# Side-chain replacements in an antibody against a metal dependent phosphohydrolase

The target is a metal dependent phosphohydrolase from Desulfovibrionaceae, and the binder is an antibody Fv. All structures and binding changes here are computed, not measured.

Target: MSGNPWNQTFSGLAFDLLDPLSNMVNIKDIAHALSNQCRFNGHCKRFYSVAEHCVYVSRVVPKPMRYLALLHDAAETYTNDITRPLKSLLPDFRDVESRIWEVVAHRLNLPREIPEEIHVADQRLLATESEYLMAPAPRPWMVGVEPYDLREIGLRHPGQFGLLPRDAHRMFLERFAELSILEDRS

Starting design: VH: EVKLVESGGGLVQPGGSLKLSCATSGFTFSKYSMYWVRQNSEKRLEWVAFILYDGSRQFYADIVKGRFTISRDNAKNTLYLQMSRLKSEDTAMYYCTRDAYSSDDEPRIGFYFKDWGQGTLVTVSA VL: DIQMTQTTSSLSASLGDRVTISCRASQDVYDMLNWYQQKPDGTVKLLIFYADKLHSGVPSRFSGSGSGTDYSLTISNLEQEDIATYFCQQYDFLKLTFGGGTKLEIL

The two are predicted to dock like this:
């Protein structure tokens, strides 16, 4: 239709990167893409997905925020998980990502603004993930950030990190269904 | 051992009402989400209703919305289905079923019909 | 709503045979598909969940396969107790639908 750049989604839709519409967004594409997208630009000791990360964030925030927490990275379905240092060099990317988030949030009936509690949980989880999934940091980059204990995110031991895409996809959709029922979003 | 025992089925005229019960034992009832599933004379299975483990949420198949009400009494370990304005199409064997997971599990709802009762027959005919 | 189709309503096979029962969804169900066994006396048991995962206590001669819209239940080395009707079921959260069933008889 338009001459804009676009990407094909898992469900076979043409997602317009410059002028996205709500009907281009669905939960099945989100779950598929996020479960196949690696965190930390692929530098974890084993595969670790955005979908798995989102499930853990949803477990550590206050009840009213759990649905939003699960979905707070849903725009990455269409942009990938770009690390913050690289993103800071790409102002046009941030504009594109922000616009995509607005459409995704509207489609999913989410507020555009992410509460501070989710940002804090996201940062604390990053510290936990770094501890178990990354080589020791060569320089400090998590100063003042207290990691979660594994039991707080629902794990008993570190070997439970790093679900393969099919299992991460299942876990994400089951959590989405659970929160949709518990939070009255059906 | 998990037991689900349905009762309250019978013959009723169109437009009538009937209340089904499912007495449960062998598990902590208040921790499990529950369902009603029916099987018609052509042997087709159809989900009818869902109730969350604490009773706070209920969902219905479109064909029974407004006519059927699922409820539970966690103190008596009993699931109910109140049926009103019955039609001939509601004639079926009605099964009480239990979800695969408890409220202590991860996830808390599996959407699997893990345990089934023996069923109770509802016949709607003039 | 998603329609589940089992085109074969009845199958006959001999003891020891390998049979495959098919199930087709009207749209992709993303492996969110279960298989149930209903014995002639009416008792129903879960066999397979998430397309290919064996429920506890189910004999290993049962297996599930498939993806997208096309799924199968395979029973190898048929035994007398496998006389039953087999149903597929998709679970799109609150809209749970079943296939029409496939009745298996052993000659």
């Amino acid at each position: 239709m338009s001459g804009n750049p676009w990407n094909q989604t898992f469900s076979g839709l043409a997602f317009d990167l410059l002028d996205p519409l709500s009907n281009m967004v669905n939960i099945k594409d989100i779950a598929h893409a996020l479960s196949n997208q690696c965190r930390f630009n692929g530098h974890c000791k084993r595969f670790y997905s955005v979908a798995e990360h989102c499930v853990y964030v949803s477990r550590v925030v206050p009840k009213p925020m759990r649905y939003l927490a699960l979905l707070h990275d849903a725009a990455e379905t269409y942009t990938n998980d770009i690390t913050r240092p690289l993103k800071s060099l790409l102002p046009d990317f941030r504009d594109v990502e922000s616009r995509i988030w607005e459409v995704v949030a509207h489609r999913l009936n989410l507020p555009r603004e992410i509460p501070e509690e989710i940002h804090v949980a996201d940062q604390r989880l990053l510290a936990t993930e770094s501890e178990y999934l990354m080589a020791p940091a060569p320089r400090p980059w998590m100063v003042g950030v207290e990691p979660y204990d594994l039991r707080e995110i629902g794990l008993r031991h570190p070997g439970q990190f790093g679900l393969l895409p099919r299992d991460a996809h299942r876990m994400f959709l089951e959590r989405f269904a659970e929160l949709s029922i518990l939070e009255d979003r059906s | 051992e998990v037991k689900l025992v349905e009762s309250g089925g019978g013959l009723v005229q169109p437009g009538g009402s009937l209340k089904l019960s499912c007495a449960t034992s062998g598990f902590t009832f208040s921790k499990y989400s529950m369902y009603w599933v029916r099987q018609n004379s052509e042997k087709r299975l159809e989900w009818v209703a869902f109730i969350l483990y604490d009773g706070s949420r209920q969902f219905y198949a479109d064909i029974v919305k407004g006519r059927f009400t699922i409820s539970r009494d966690n103190a008596k370990n009993t699931l109910y289905l109140q049926m009103s304005r019955l039609k001939s199409e509601d004639t079926a064997m009605y099964y009480c079923t239990r979800d695969a997971y408890s409220s202590d599990d991860e996830p808390r709802i599996g959407f699997y019909f893990k345990d089934w009762g023996q069923g109770t027959l509802v016949t709607v005919s003039a | 709503d998603i329609q589940m189709t089992q085109t074969t309503s009845s199958l006959s096979a001999s003891l020891g045979d390998r049979v495959t029962i098919s199930c087709r969804a009207s749209q992709d169900v993303y492996d969110m598909l279960n298989w149930y066994q209903q014995k002639p006396d009416g008792t129903v048991k879960l066999l397979i969940f998430y397309a290919d995962k064996l429920h506890s206590g189910v004999p290993s001669r049962f297996s599930g396969s498939g993806s997208g819209t096309d799924y199968s239940l395979t029973i190898s080395n048929l035994e007398q107790e496998d006389i039953a009707t087999y149903f597929c079921q998709q679970y799109d959260f609150l809209k749970l639908t079943f296939g029409g069933g496939t009745k298996l008889e052993i000659l």

Numbering runs sequentially along each chain. H: marks heavy-chain residues, L: marks light-chain residues, and target residues have no prefix.

The antibody sits along a largely helical stretch from R166 to L182. Light-chain loops meet K28, R166, R170 and L173, while heavy-chain loops cover E178, I181, L182 and the loop residue D184. Each variant is compared with the parent, the best design so far.

## H:F111L/L:Y50I

H:F111 rests on A177 and I181. L:Y50 lies against R166 and R170, hydrogen-bonding to R166. Can I order this variant without worrying about losing binding?

Prediction: Yes, binding should improve, and this becomes the parent. H:L111 only grazes its partners, and L:I50 keeps just R170. Heavy-chain packing on I181 and L182 grows elsewhere, so smaller side chains may let the antibody settle better.

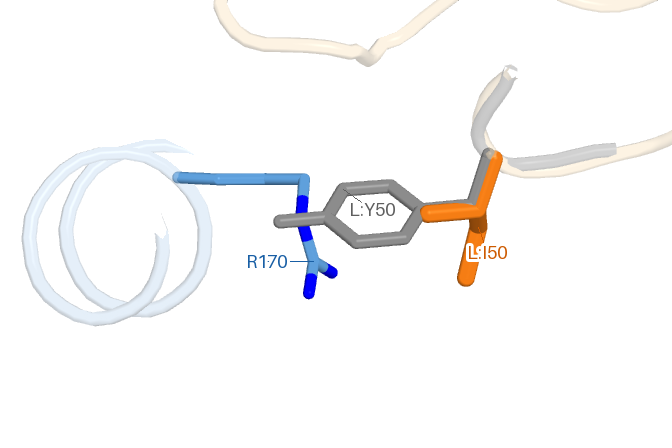
L:Y50I beside R170, with the old binder overlaid on the new pose, the old side chain gray, the new one orange and target residues blue. These views use one predicted model apiece and draw its polar contacts as dashes; the text counts only contacts that most of the models share.

## H:R57M/H:R108Y/H:L111D/L:Q27L

H:R57 hydrogen-bonds to the backbone of S180 and I181, and H:R108 to E178. H:L111 grazes A177 and I181, and L:Q27 grazes K28. Is binding lower or higher afterwards?

Prediction: Much lower, and no reliable pose emerges. Removing two arginines near acidic residues and putting a charge beside nonpolar I181 are both plausible causes.

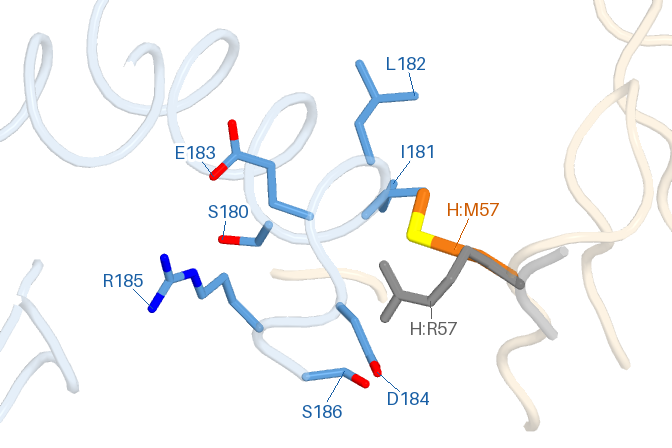
H:R57M near S180 through S186, overlaid on the parent's pose.

## H:P107T/L:Y30S/L:I50L

H:P107 brushes E178, L:Y30 lies on H169, and L:I50 on R170. Do these replacements make the binder stickier?

Prediction: No, about equally sticky, so the parent stays. H:T107 still brushes E178. L:L50 adds E174 and a backbone hydrogen bond to R170, while L:S30 makes only glancing contacts. Gains and losses may cancel.

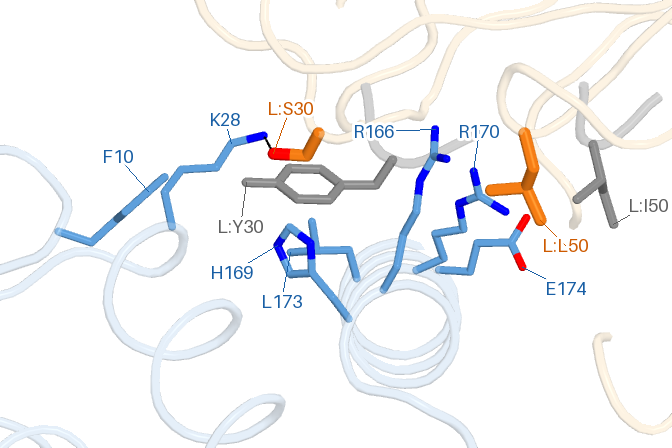
L:Y30S/L:I50L with K28, H169, R170 and E174.

## H:Y101K/L:I50F

H:Y101 has no steady target contact, and L:I50 rests on R170. Does this pair favour binding or disfavour it?

Prediction: It favours binding and is carried forward. L:F50 stays on R170, and H:P107 now packs against E174 and E178. An aromatic face may suit arginine, and H:K101, though making no steady contact, may complement the nearby acids.

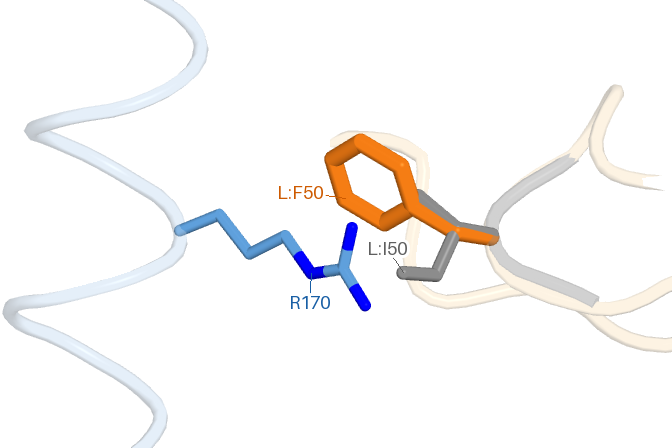
L:I50F beside R170, with the old binder overlaid on the new pose.

## H:K114G/L:Y30D

H:K114 has no lasting contact, while L:Y30 touches F10, K28 and H169. Does this variant lose affinity?

Prediction: No, affinity should be preserved, and the parent stays. L:D30 forms a salt bridge with K28 and touches H169 and L173, perhaps making up for the lost ring. H:G114 remains out of contact.

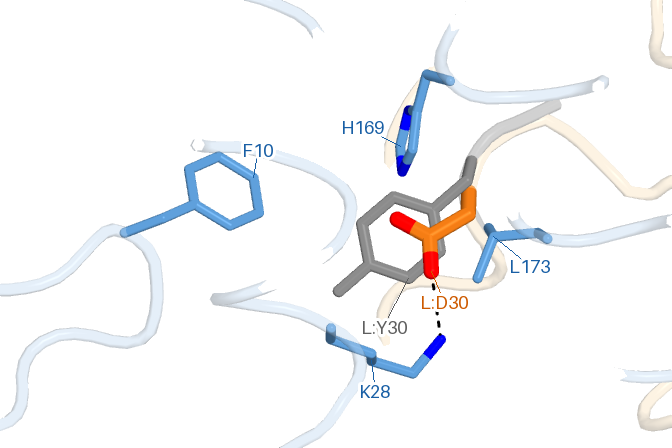
L:Y30D among F10, K28, H169 and L173.

## L:D31Q/L:F93Y

L:D31 forms a salt bridge with R166. L:F93 nestles among I27, L173, F176 and A177. Is this variant worth pursuing for binding?

Prediction: No, it is expected to bind worse. L:Q31 hydrogen-bonds to R166 without the charge pairing, and L:Y93 touches only A177 and S180. Its hydroxyl may fit the nonpolar patch poorly, though either replacement could be responsible.

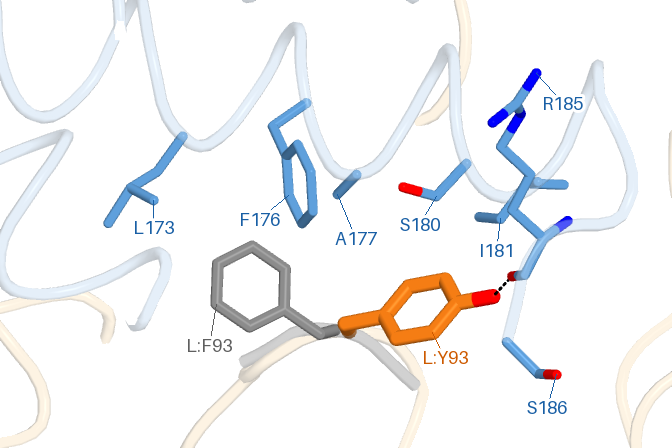
L:F93Y near L173, F176, A177 and S180.

## H:F50Y/H:P107L/L:D31N

H:F50 contacts I181, H:P107 lies against E174 and E178, and L:D31 pairs with R166. Can I order this variant without risking binding?

Prediction: No, binding likely drops sharply, and the model finds no dependable pose. Neutralising L:D31 again accompanies a loss, suggesting its charge matters. The added hydroxyl or the loss of proline's rigidity could also contribute.

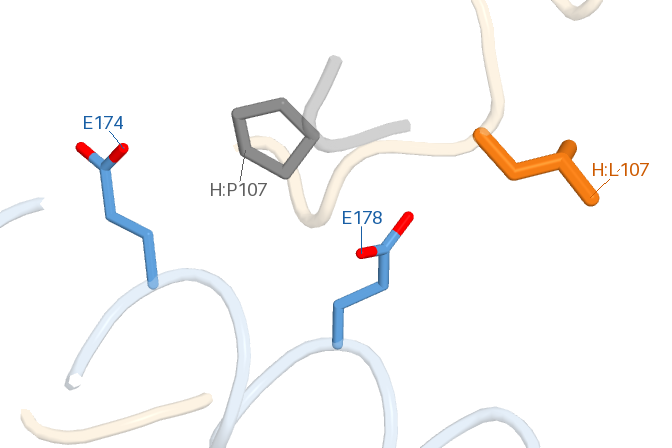
H:P107L beside E174 and E178, overlaid on the parent's pose.

## H:R57K/H:Q58K

H:R57 hydrogen-bonds to the backbone of I181 and L182 and rests on D184. H:Q58 has no steady partner. Does binding end up lower or higher?

Prediction: Neither; it is essentially the same, and the parent stays. H:K57 trades the hydrogen bonds for a D184 salt bridge and L182 packing, apparently an even exchange. H:K58 finds no partner.

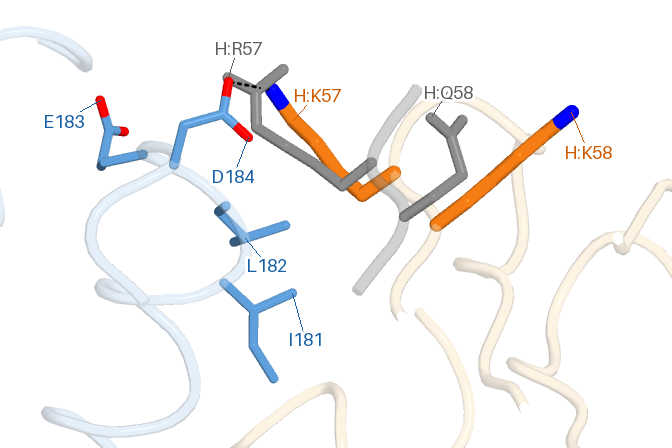
H:R57K/H:Q58K near I181, L182 and D184.

## H:R108H/L:L94V

H:R108 makes a salt bridge and a backbone hydrogen bond with E178, despite positive R66 and R175 nearby. L:L94 touches I181. Is the binder stickier with these replacements?

Prediction: No, far less sticky. H:H108 keeps the hydrogen bond but loses the salt bridge, and the shorter L:V94 no longer reaches I181. Both losses probably count.

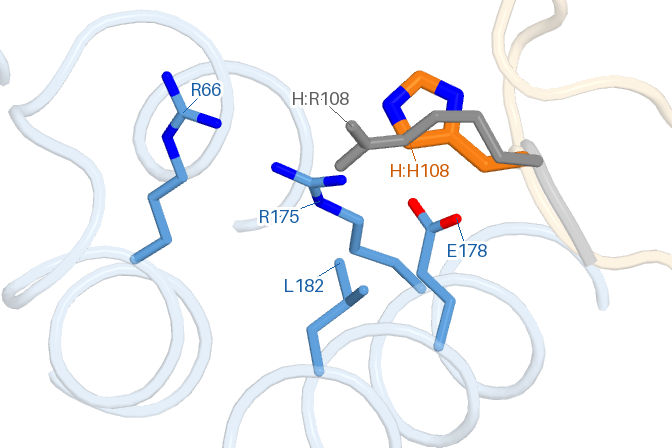
H:R108H with R66, R175, E178 and L182.

## H:R57K/L:Y30D/L:K95L

H:R57 holds the backbone of I181 and L182, L:Y30 touches F10, K28 and H169, and L:K95 has no steady contact. Does this combination favour binding or disfavour it?

Prediction: It strongly disfavours binding. The pose shifts: L:D30 pairs with K28, but H:K57 loses the target and L:L94 leaves I181. The first two replacements were tolerated in separate variants, so their combination or an indirect effect of L:L95, which touches no target residue steadily, may be responsible.

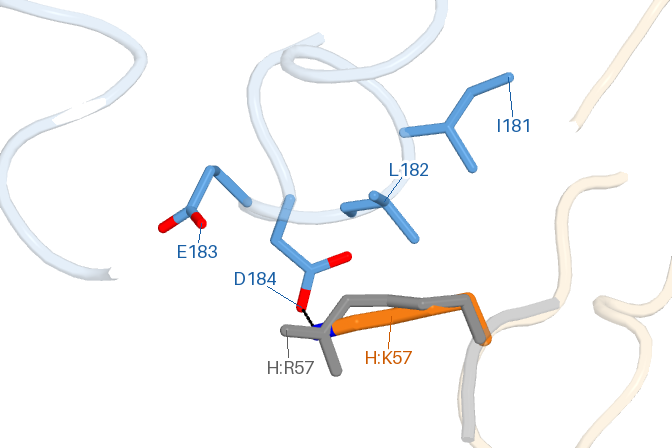
H:R57K with I181, L182 and D184.

## H:F59H/L:M32N

H:F59 lies against I181 and S186, and L:M32 against L173. Does this variant lose affinity?

Prediction: Yes, modelled affinity falls. H:H59 merely skims I181 and D184, and L:N32 skims R170 and L173. Smaller, polar side chains probably cover the target's nonpolar residues less well.

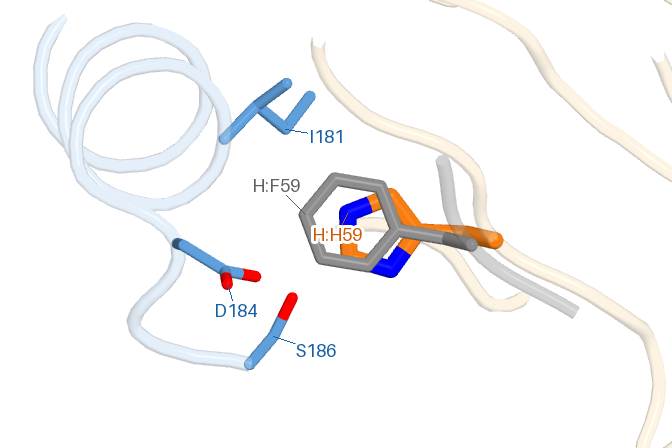
H:F59H near I181, D184 and S186.

## L:Y30D/L:H55E/L:Y91S

L:Y30 touches F10, K28 and H169, while L:H55 and L:Y91 have no steady contacts. Is this variant worth pursuing?

Prediction: Yes, it should bind better, and it becomes the parent. L:D30 again pairs with K28, L:D28 gains a backbone hydrogen bond to K28, and L:M32 reaches R170. Since L:Y30D brought no gain in earlier combinations, the other two replacements may help indirectly, through charge or loop shape.

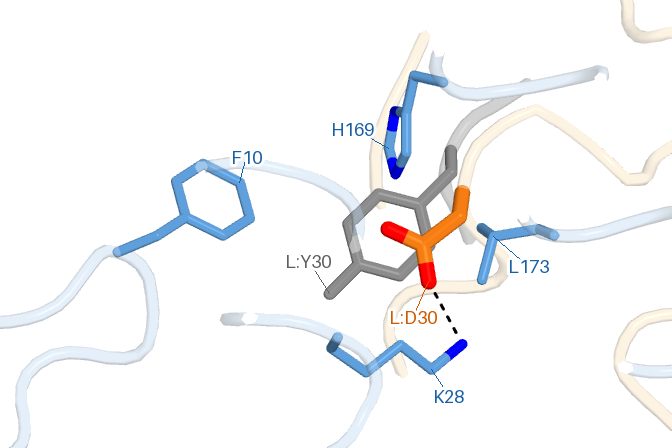
L:Y30D with F10, K28, H169 and L173.

## H:Y53W/H:R57K/H:Q58K/H:K114G

Of these four, only H:R57 steadily engages the target, through the backbone of I181 and L182 and a D184 salt bridge. Can I order this variant without fear of weaker binding?

Prediction: Yes, binding should improve, and all four are carried forward. H:W53 reaches L182, H:K57 packs on I181 and L182 while keeping the salt bridge, and H:K101 now lies against E174. The other three replacements appeared in neutral variants, so tryptophan's larger surface is a plausible, unproven explanation.

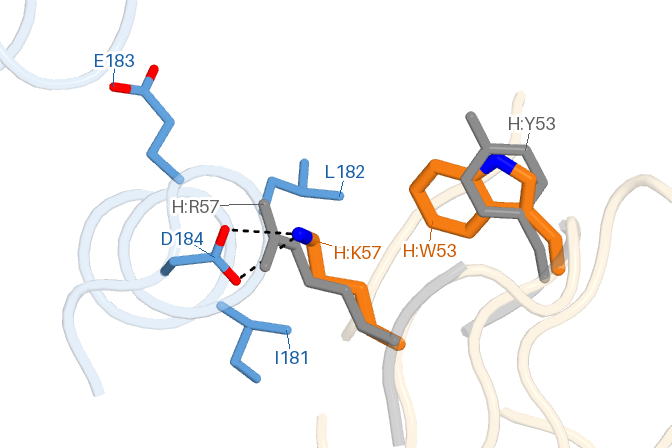
H:R57K/H:Y53W near I181, L182 and D184.

## H:I109E/L:F50Q/L:D52A

H:I109 covers E178, I181 and L182, L:F50 lies on R170 and E174, and L:D52 pairs with R166 and R170. Is binding lower or higher after these replacements?

Prediction: Far lower, with no trustworthy pose. Glutamate probably repels E178 and suits I181 poorly, while the light chain gives up both a ring and a charge facing arginines.

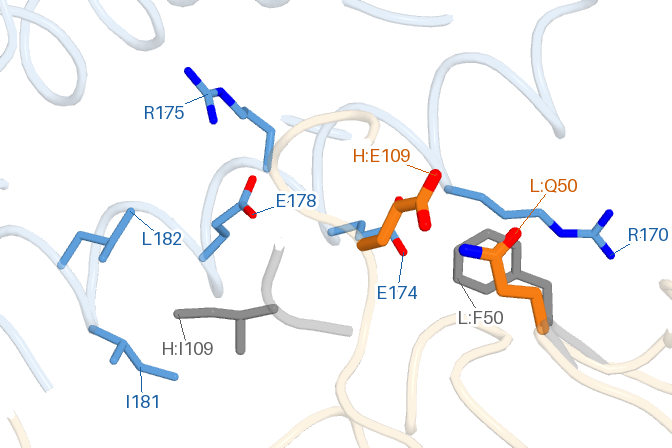
H:I109E/L:F50Q near R170, E174, E178 and I181, overlaid on the parent's pose.

## H:K57R/H:K101Y/L:D30Y/L:F50Y

These replacements restore starting residues. H:K57, H:K101 and L:D30 form salt bridges with D184, E174 and K28 respectively, and L:F50 lies on R170 and E174. Does going back make the binder stickier?

Prediction: No, much less sticky. H:R57 keeps the D184 bridge and L:Y50 hydrogen-bonds to E174, but H:Y101 loses contact and L:Y30 leaves K28. Those two broken charge pairs, along with H:I109's weaker hold on E178 and L182, may explain the drop.

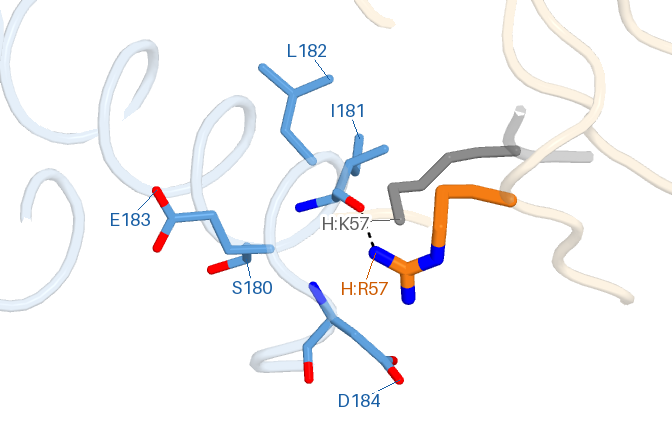
H:K57R beside I181, L182 and D184.

## H:K101N/L:D30Q

H:K101 pairs with E174, and L:D30 with K28. Does swapping them for neutral amides favour binding or disfavour it?

Prediction: It disfavours binding. H:N101 hydrogen-bonds to E174 and L:Q30 still touches K28, but both salt bridges disappear, as does the one from L:D92 to K28. Charge, beyond polarity alone, seems useful at one or both positions.

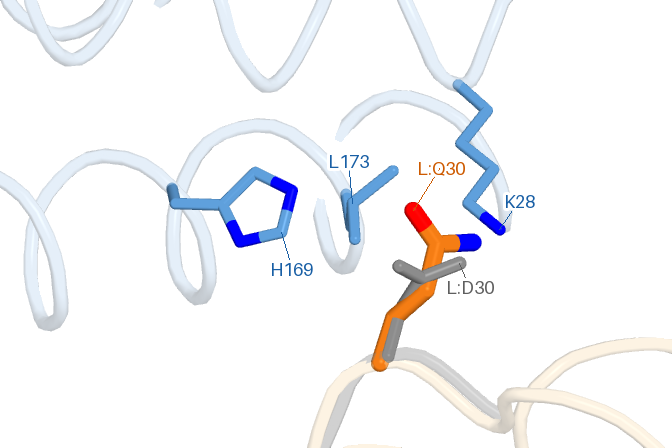
L:D30Q with K28, H169 and L173.

## The final design

The best design is the parent established by H:Y53W/H:R57K/H:Q58K/H:K114G, which also carries H:Y101K/H:F111L and L:Y30D/L:Y50F/L:H55E/L:Y91S relative to the start. It is predicted to bind far better than the starting design, with a confidently modelled interface.

Final design: VH: EVKLVESGGGLVQPGGSLKLSCATSGFTFSKYSMYWVRQNSEKRLEWVAFILWDGSKKFYADIVKGRFTISRDNAKNTLYLQMSRLKSEDTAMYYCTRDAKSSDDEPRIGLYFGDWGQGTLVTVSA VL: DIQMTQTTSSLSASLGDRVTISCRASQDVDDMLNWYQQKPDGTVKLLIFFADKLESGVPSRFSGSGSGTDYSLTISNLEQEDIATYFCQQSDFLKLTFGGGTKLEIL

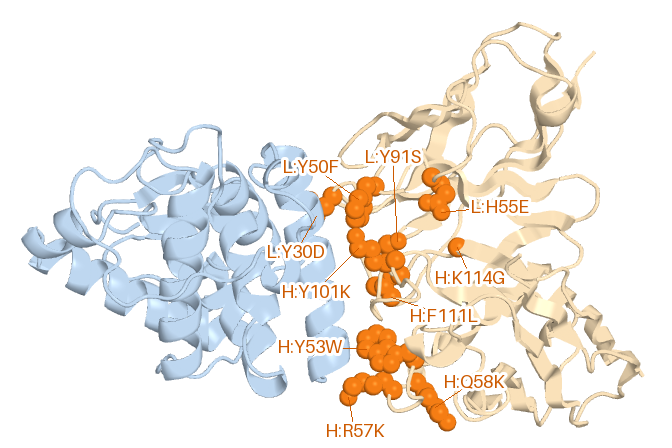
The whole final complex, with the target pale blue, the binder pale orange and side chains that differ from the start as orange spheres.

## What this target wants

The predictions favour matching charges along the site. Acidic L:D30 and L:D92 face K28, and L:D31 and L:D52 face R166 and R170. Basic H:K101, H:R108 and H:K57 meet E174, E178 and D184, with either lysine or arginine able to pair with D184.

They also favour nonpolar cover. H:L52, H:W53, H:F59, H:I109, H:L111 and L:L94 surround I181 and L182, L:M32 rests on L173, and L:F50 on R170.

Because replacements come in groups, individual contributions remain uncertain. Still, the predictions argue against neutralising the paired charges, shortening L:L94, adding a hydroxyl to L:F93, or putting polar and especially acidic side chains against I181.